# Substitutions in a minibinder against a PemK/MazF family toxin

The starting design is a 65-residue minibinder with two helices, the second making most of the contacts with its target, a bacterial PemK/MazF family toxin of a type II toxin-antitoxin system. All structures and binding outcomes here are computed predictions, not measurements.

Target sequence: MRHPPRIESGQVWFVDFDPVRGREQGKDRPALVVSSRFHLDLTMRRLICVLPLTSVERVGWIHRVHAGSGGGWVITEQIRTVSAERFRRYAPEIQLSAAELNDVRHVVAQMLII

Starting design: MTYRDYLKLYQQLLKEFQELLAKVRKDQKENGKTALTNAKETAAKGFVDHQQLMVEFLKEQIAKQ

Backbone model:
Amino acid sequence: MRHPPRIESGQVWFVDFDPVRGREQGKDRPALVVSSRFHLDLTMRRLICVLPLTSVERVGWIHRVHAGSGGGWVITEQIRTVSAERFRRYAPEIQLSAAELNDVRHVVAQMLII
Amino acid sequence: MTYRDYLKLYQQLLKEFQELLAKVRKDQKENGKTALTNAKETAAKGFVDHQQLMVEFLKEQIAKQ
Repeated sequence: MRHPPRIESGQVWFVDFDPVRGREQGKDRPALVVSSRFHLDLTMRRLICVLPLTSVERVGWIHRVHAGSGGGWVITEQIRTVSAERFRRYAPEIQLSAAELNDVRHVVAQMLII
Repeated sequence: MTYRDYLKLYQQLLKEFQELLAKVRKDQKENGKTALTNAKETAAKGFVDHQQLMVEFLKEQIAKQ
């Protein structure tokens, strides 16, 4: 793999969420790509839905899903849609299991059920 | 589905999520803010922004046709 990987659903990337300062590495946060393959294809991977990760545990809070052994927790209510230009670094060291990804999807979907 | 079909869909979703956000904020005003309703508001704002960005993206693609 001599080039950055293509952005795919379920990957964790460091993403710059600050529109004013956009270039500062200290402001990048790890974030889970939650766009489906369909949505990624529809936007030509130019516009991507993500959820930020946090190292801060919040015991018993359903809007925190564990992000593998080294990723902390997914903040499932903080959905953000960002330009691919804000993606800074692929983080292959953080991998959610299939069960963890499924849990993220269910919690997010529950917030969409009216 | 065409880009115009998706534009119509996302315009409707934008309207629906704007209404959801308004309902959450009305509940907060009437019954106070809680950790749960703050999370719902945060999510609803994110989904409104998502639909708006999708509408803008789709309009851009249609204009290129």

Along the binder's second helix, Ala35, Ala39, Thr42 and Ala43 lie against the target loops carrying Trp61, Glu77 and Gln78, and Ala43 forms a backbone-to-backbone hydrogen bond with Glu77. Binder Phe47 meets target Ile79, Val108 and Leu112, and binder His50 hydrogen-bonds to target Thr81. Further along, binder Met54 contacts target His39, Leu42 and Thr43, and binder Phe57 covers target Thr43 and Met44. The first helix adds contacts with target Phe38, Leu42 and Leu112. Each step modifies the incumbent, the best design so far.

1. Leu36 to Val and Phe57 to Gly, both in the second helix, greatly reduce predicted binding. In the starting design, Leu36 only grazes target Trp61 and His63, while Phe57 rests on target Thr43 and Met44. The variant cannot be placed reliably on the target, so its contacts are unknown. Glycine removes the ring and tends to destabilize helices, but either substitution could be responsible. Neither is kept.

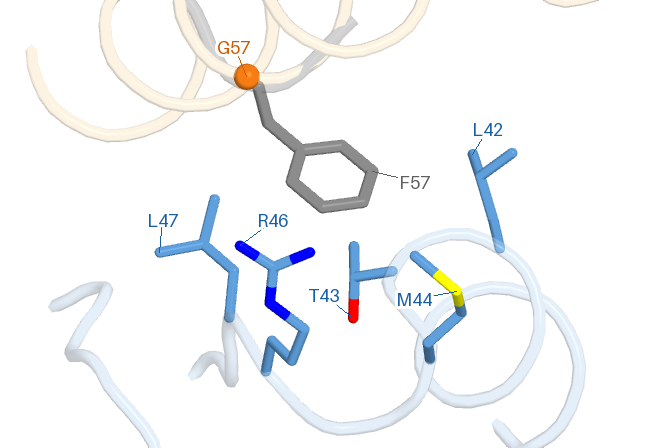
Phe57 to Gly, overlaid on the earlier pose near target Thr43 and Met44, with the old side chain gray, the new residue orange and target residues blue. Throughout, dashed lines are the polar contacts of just the one model drawn; the description keeps to bonds found in a majority of the models.

2. Ala43 to Trp with Phe57 to Asn is predicted to be severely damaging, and is discarded. Again, no dependable bound arrangement emerges. Ala43 sits against target Glu77 and Met111, close enough for a backbone hydrogen bond, so tryptophan may not fit. Asparagine also puts a small polar group where a ring covered target Thr43 and Met44.

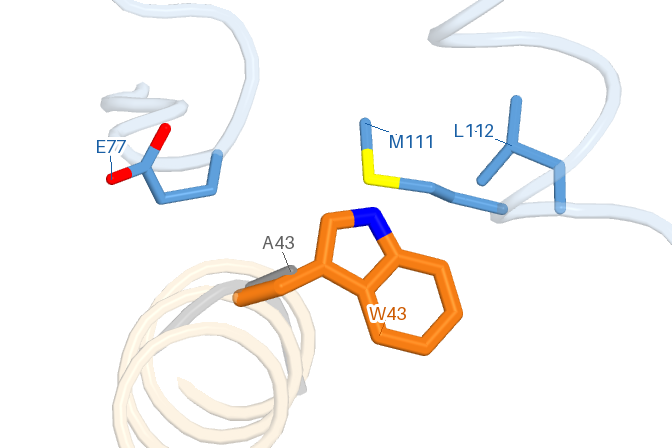
Ala43 to Trp, with target Glu77, Met111 and Leu112.

3. With Leu53 to Met and Met54 to Tyr, predicted binding is essentially unchanged. Both positions keep their partners and reach target Leu47, and the tyrosine hydrogen-bonds to the backbone of target His39. Elsewhere, binder Tyr10 gains a hydrogen bond to the same histidine, while binder His50 loses its packing against target His39 and Cys49. The gains and losses may cancel. The starting design remains the incumbent.

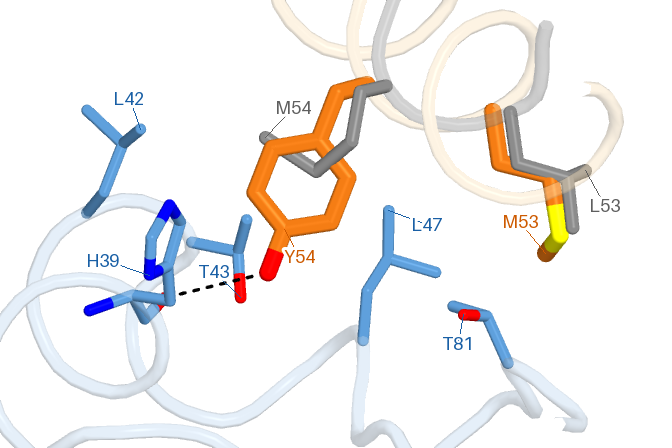
Leu53 to Met and Met54 to Tyr, with target His39, Leu47 and Thr81.

4. Leu36 to Trp greatly improves predicted binding. Where leucine scarcely reached the target, tryptophan lies against its Ile62, His63, Gln110 and Met111. The broad indole ring appears to bridge two target segments, filling space that leucine left open. Binder Leu20, Ala39 and Lys40 also gain contacts, with target Leu112, His63 and Met111 respectively. This variant becomes the incumbent.

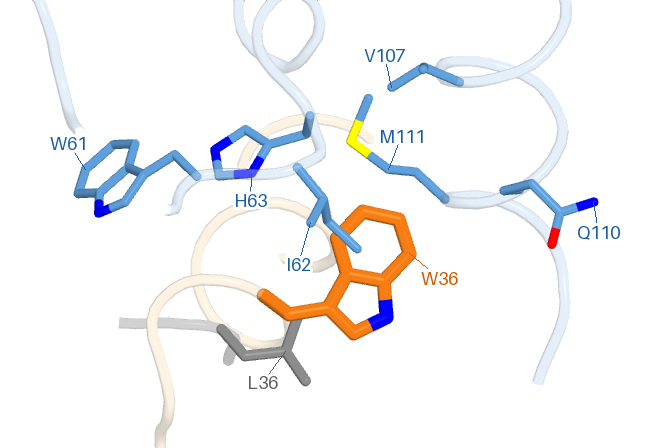
Leu36 to Trp, with target Ile62, His63, Gln110 and Met111.

5. The variant with Ala39 to Ser and Phe57 to Ser is expected to be a much weaker binder, and is dropped. Ser39 exchanges packing against target His63 for a hydrogen bond. In the incumbent, Phe57 covers target Thr43, Met44 and Leu47, whereas serine only brushes Thr43 and Leu47. Lost nonpolar packing is the likelier cause, although the two effects are not separated.

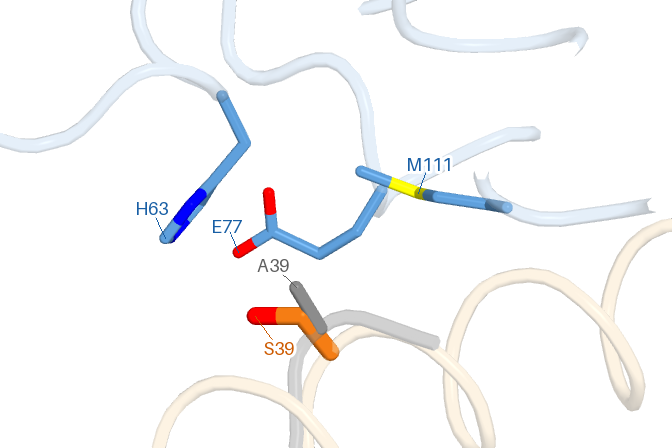
Ala39 to Ser, with target His63, Glu77 and Met111.

6. Glu16 to Ala, in the first helix, is predicted to be tolerated. Neither side chain makes lasting contact with the target, which probably explains why removing the charge matters little. Binder His50 loses its contact with target Cys49 at no evident cost. The incumbent stands.

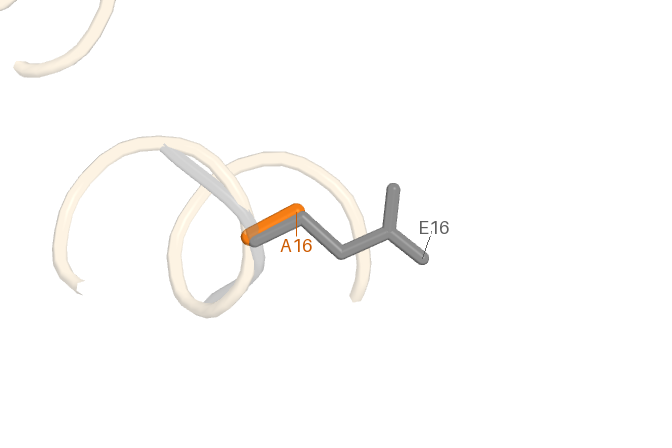
Glu16 to Ala, with no target residue near enough to be drawn.

7. Predicted binding is sharply reduced by Tyr10 to Val with Phe57 to Ser. Tyr10 makes only marginal contact with target His39 and Leu42, and valine has no steady partner. Ser57 gives up target Thr43 and Met44 and hardly reaches Leu47. The larger loss of contact, shared with step 5, points to position 57. Neither substitution is retained.

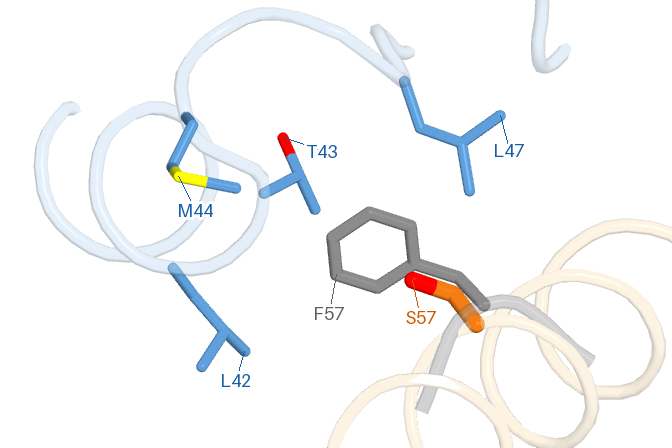
Phe57 to Ser, with target Thr43, Met44 and Leu47.

8. Phe57 to Thr and Leu58 to Ile are together predicted to be highly damaging, so the incumbent stays. Position 58 has no stable target contact with either side chain. Thr57 keeps only a glancing contact with target Leu47, suggesting that threonine, like serine, is too short to replace the ring.

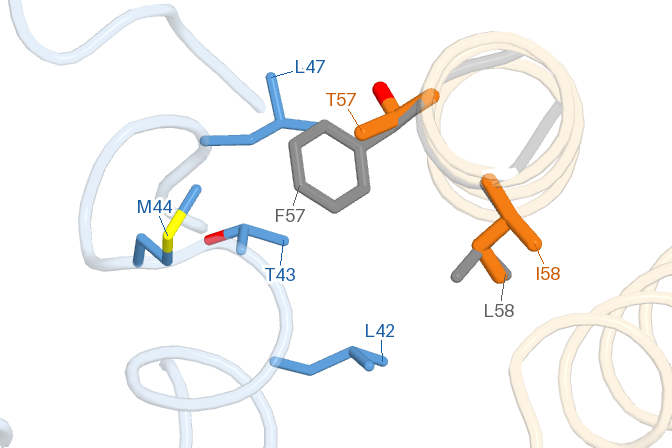
Phe57 to Thr and Leu58 to Ile, with target Thr43, Met44 and Leu47.

9. Ala35 to Leu with Ala43 to Glu reduces predicted binding and is not kept. Leu35 still meets target Trp61, and Glu43 preserves the backbone hydrogen bond to target Glu77. However, two acidic side chains are now neighbours and may repel. Binder Trp36 also trades target His63 and Gln110 for Trp61, and binder Leu20 loses target Leu112, so disturbed packing could contribute.

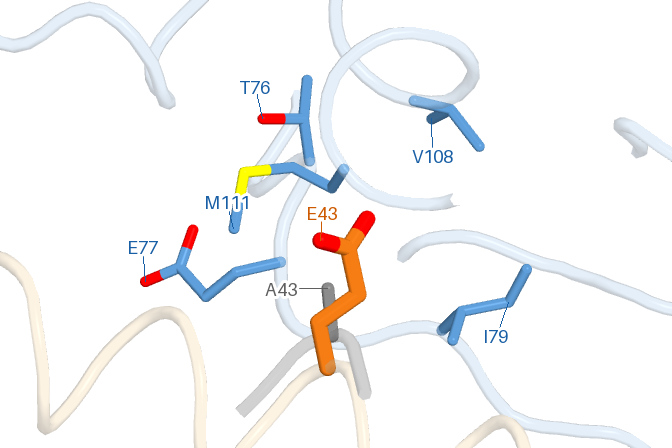
Ala43 to Glu, with target Glu77, Ile79 and Met111.

10. Met54 to Trp is expected to give a far weaker binder, and the methionine stays. Tryptophan retains target His39, Leu42 and Thr43 and adds Leu47, while binder His50 loses target His39 and Cys49. Much the same pattern accompanied the tolerated tyrosine in step 3, so it does not explain the result. The indole may be too bulky, and it does not reproduce tyrosine's hydrogen bond.

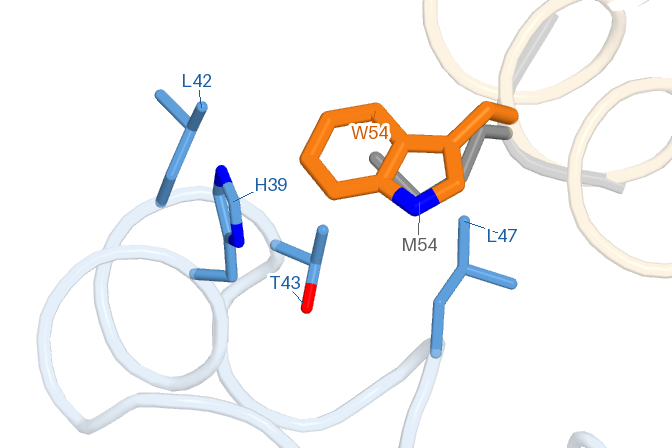
Met54 to Trp, with target His39, Leu42, Thr43 and Leu47.

11. Tyr3 to Asn with Trp36 to Leu is predicted to be damaging. Position 3 loses only faint contacts with target Leu42 and Met44, whereas position 36 loses its packing against target Ile62, His63, Gln110 and Met111. Because this reverses step 4, removal of the indole is the probable cause. The incumbent is retained.

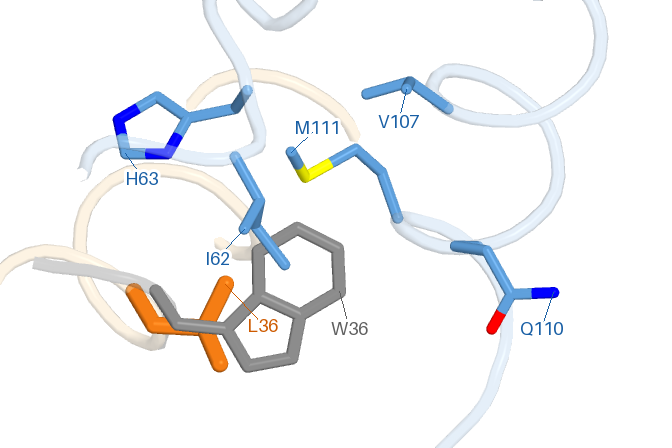
Trp36 to Leu, with target Ile62, His63, Gln110 and Met111.

12. Ala35 to Gln with Phe47 to Met is predicted to be advantageous. Gln35 keeps target Trp61 and extends to His63. Met47 holds target Ile79 and Leu112 but not Val108, and binder His50 loses target Cys49. The gain could come from glutamine's reach along the loop, methionine's flexible fit to a hydrophobic patch, or both. Both join Trp36 in the new incumbent.

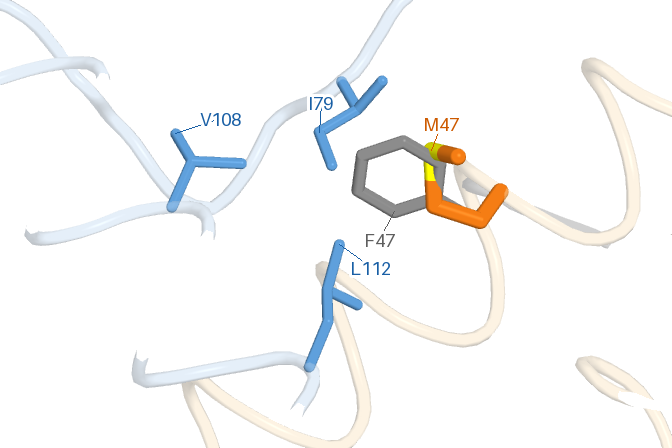
Phe47 to Met, with target Ile79, Val108 and Leu112.

13. Leu20 to Phe and Met47 to Val leave predicted binding about unchanged. In the first helix, Phe20 adds target Ile113 to existing contacts with Leu112 and Ile114. The shorter Val47 keeps target Leu112 but loses Ile79. One hydrophobic contact may compensate for the other, and neither substitution is carried forward.

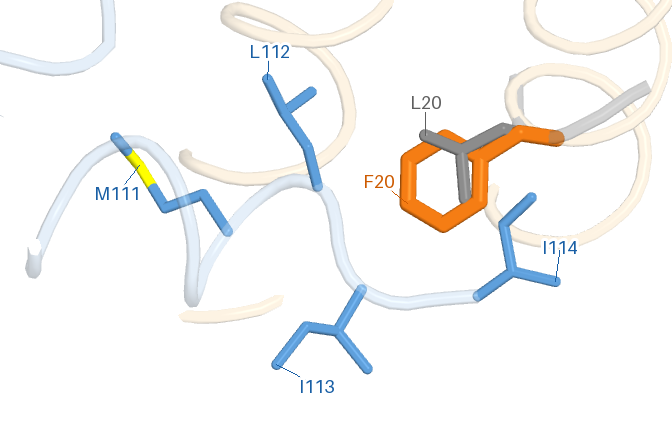
Leu20 to Phe, with target Leu112, Ile113 and Ile114.

14. Gln61 to Met, near the end of the second helix, is predicted to be tolerated. Both side chains merely skim target Met44 and Arg46, so the more hydrophobic one apparently finds little to bury itself against. The incumbent keeps glutamine.

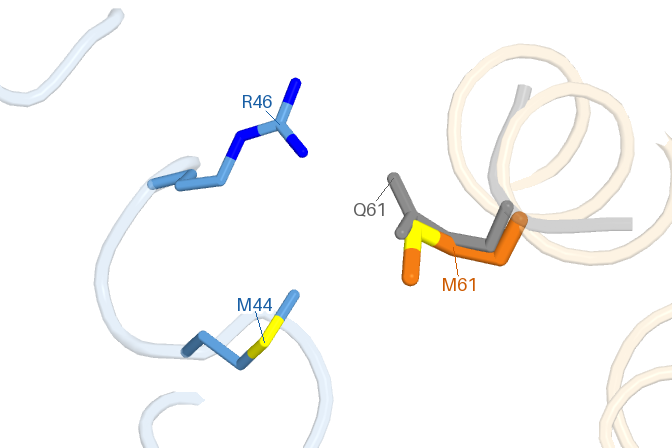
Gln61 to Met, with target Met44 and Arg46.

15. After Val24 to Tyr and Lys40 to Ile, predicted binding is effectively unchanged. Val24 has no steady target contact, whereas tyrosine hydrogen-bonds to the backbone of target Met111. Ile40 rests against that methionine as lysine did, and binder Trp36 loses target Gln110. The new bond may be offset by that loss, or may simply replace one to water. The incumbent stands.

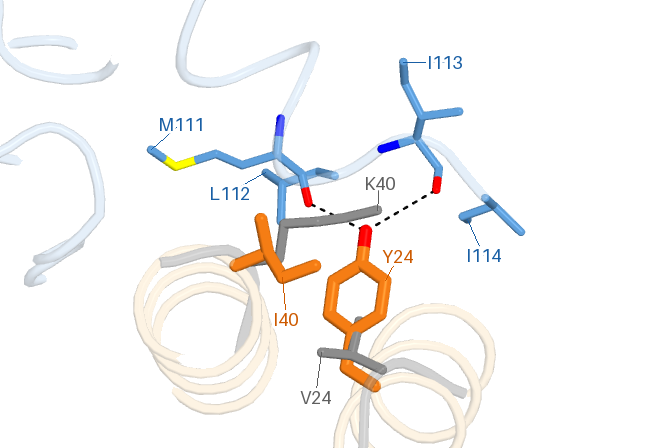
Val24 to Tyr and Lys40 to Ile, with target Met111 through Ile114.

16. Tyr3 to Asn with Lys23 to Ala is predicted to be tolerated, but is not adopted. Asn3 gives up slight contacts with target Leu42 and Met44, and Ala23 only just reaches target Ile114, against which lysine packed. These contacts appear dispensable, which supports attributing the loss in step 11 to position 36.

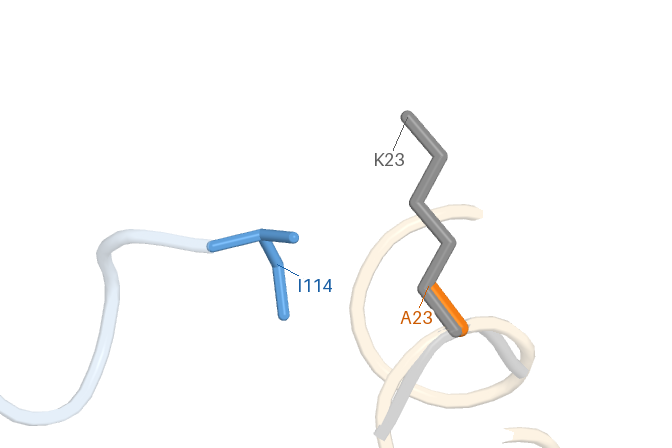
Lys23 to Ala, with target Ile114.

The best design overall is the incumbent from step 12, carrying Ala35 to Gln, Leu36 to Trp and Phe47 to Met. Its interface is modelled with confidence, and it is expected to be a much stronger binder than the starting design.

Final design: MTYRDYLKLYQQLLKEFQELLAKVRKDQKENGKTQWTNAKETAAKGMVDHQQLMVEFLKEQIAKQ

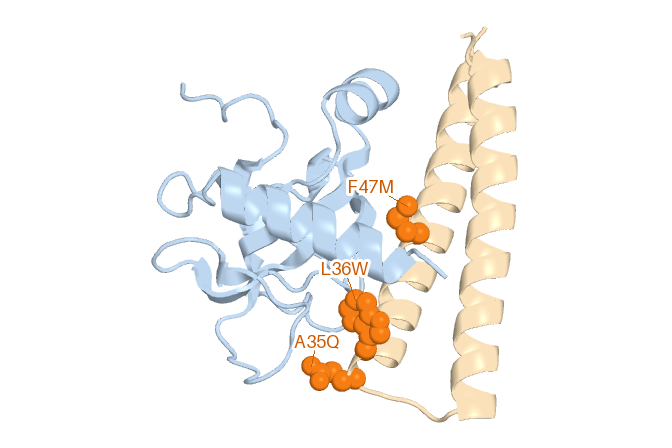
The final complex, with the target pale blue, the binder pale orange, and the substituted Gln35, Trp36 and Met47 as orange spheres.

Against this target, the predictions favor a helix anchored by two well-separated aromatic side chains. Tryptophan at binder position 36, spanning target Ile62, His63, Gln110 and Met111, gives the clearest gain. Phenylalanine at position 57, over target Thr43 and Met44, appears to be the other anchor: every variant with a small or polar residue there fares far worse, although each also carries a second substitution.

Between the anchors, the favored binder keeps a small Ala43 against target Glu77, a hydrophobic residue at 47 against target Ile79 and Leu112, His50 hydrogen-bonded to target Thr81, and Met54 on target Leu42 and Thr43. Binder Gln35 and Met47 are favored as a pair. The predictions argue against shrinking either anchor, against tryptophan at 54 and, less certainly, against bulk or negative charge at 43. The substitutions tried in the first helix and at position 61 bring no predicted gain, and extra contacts or hydrogen bonds do not by themselves ensure one.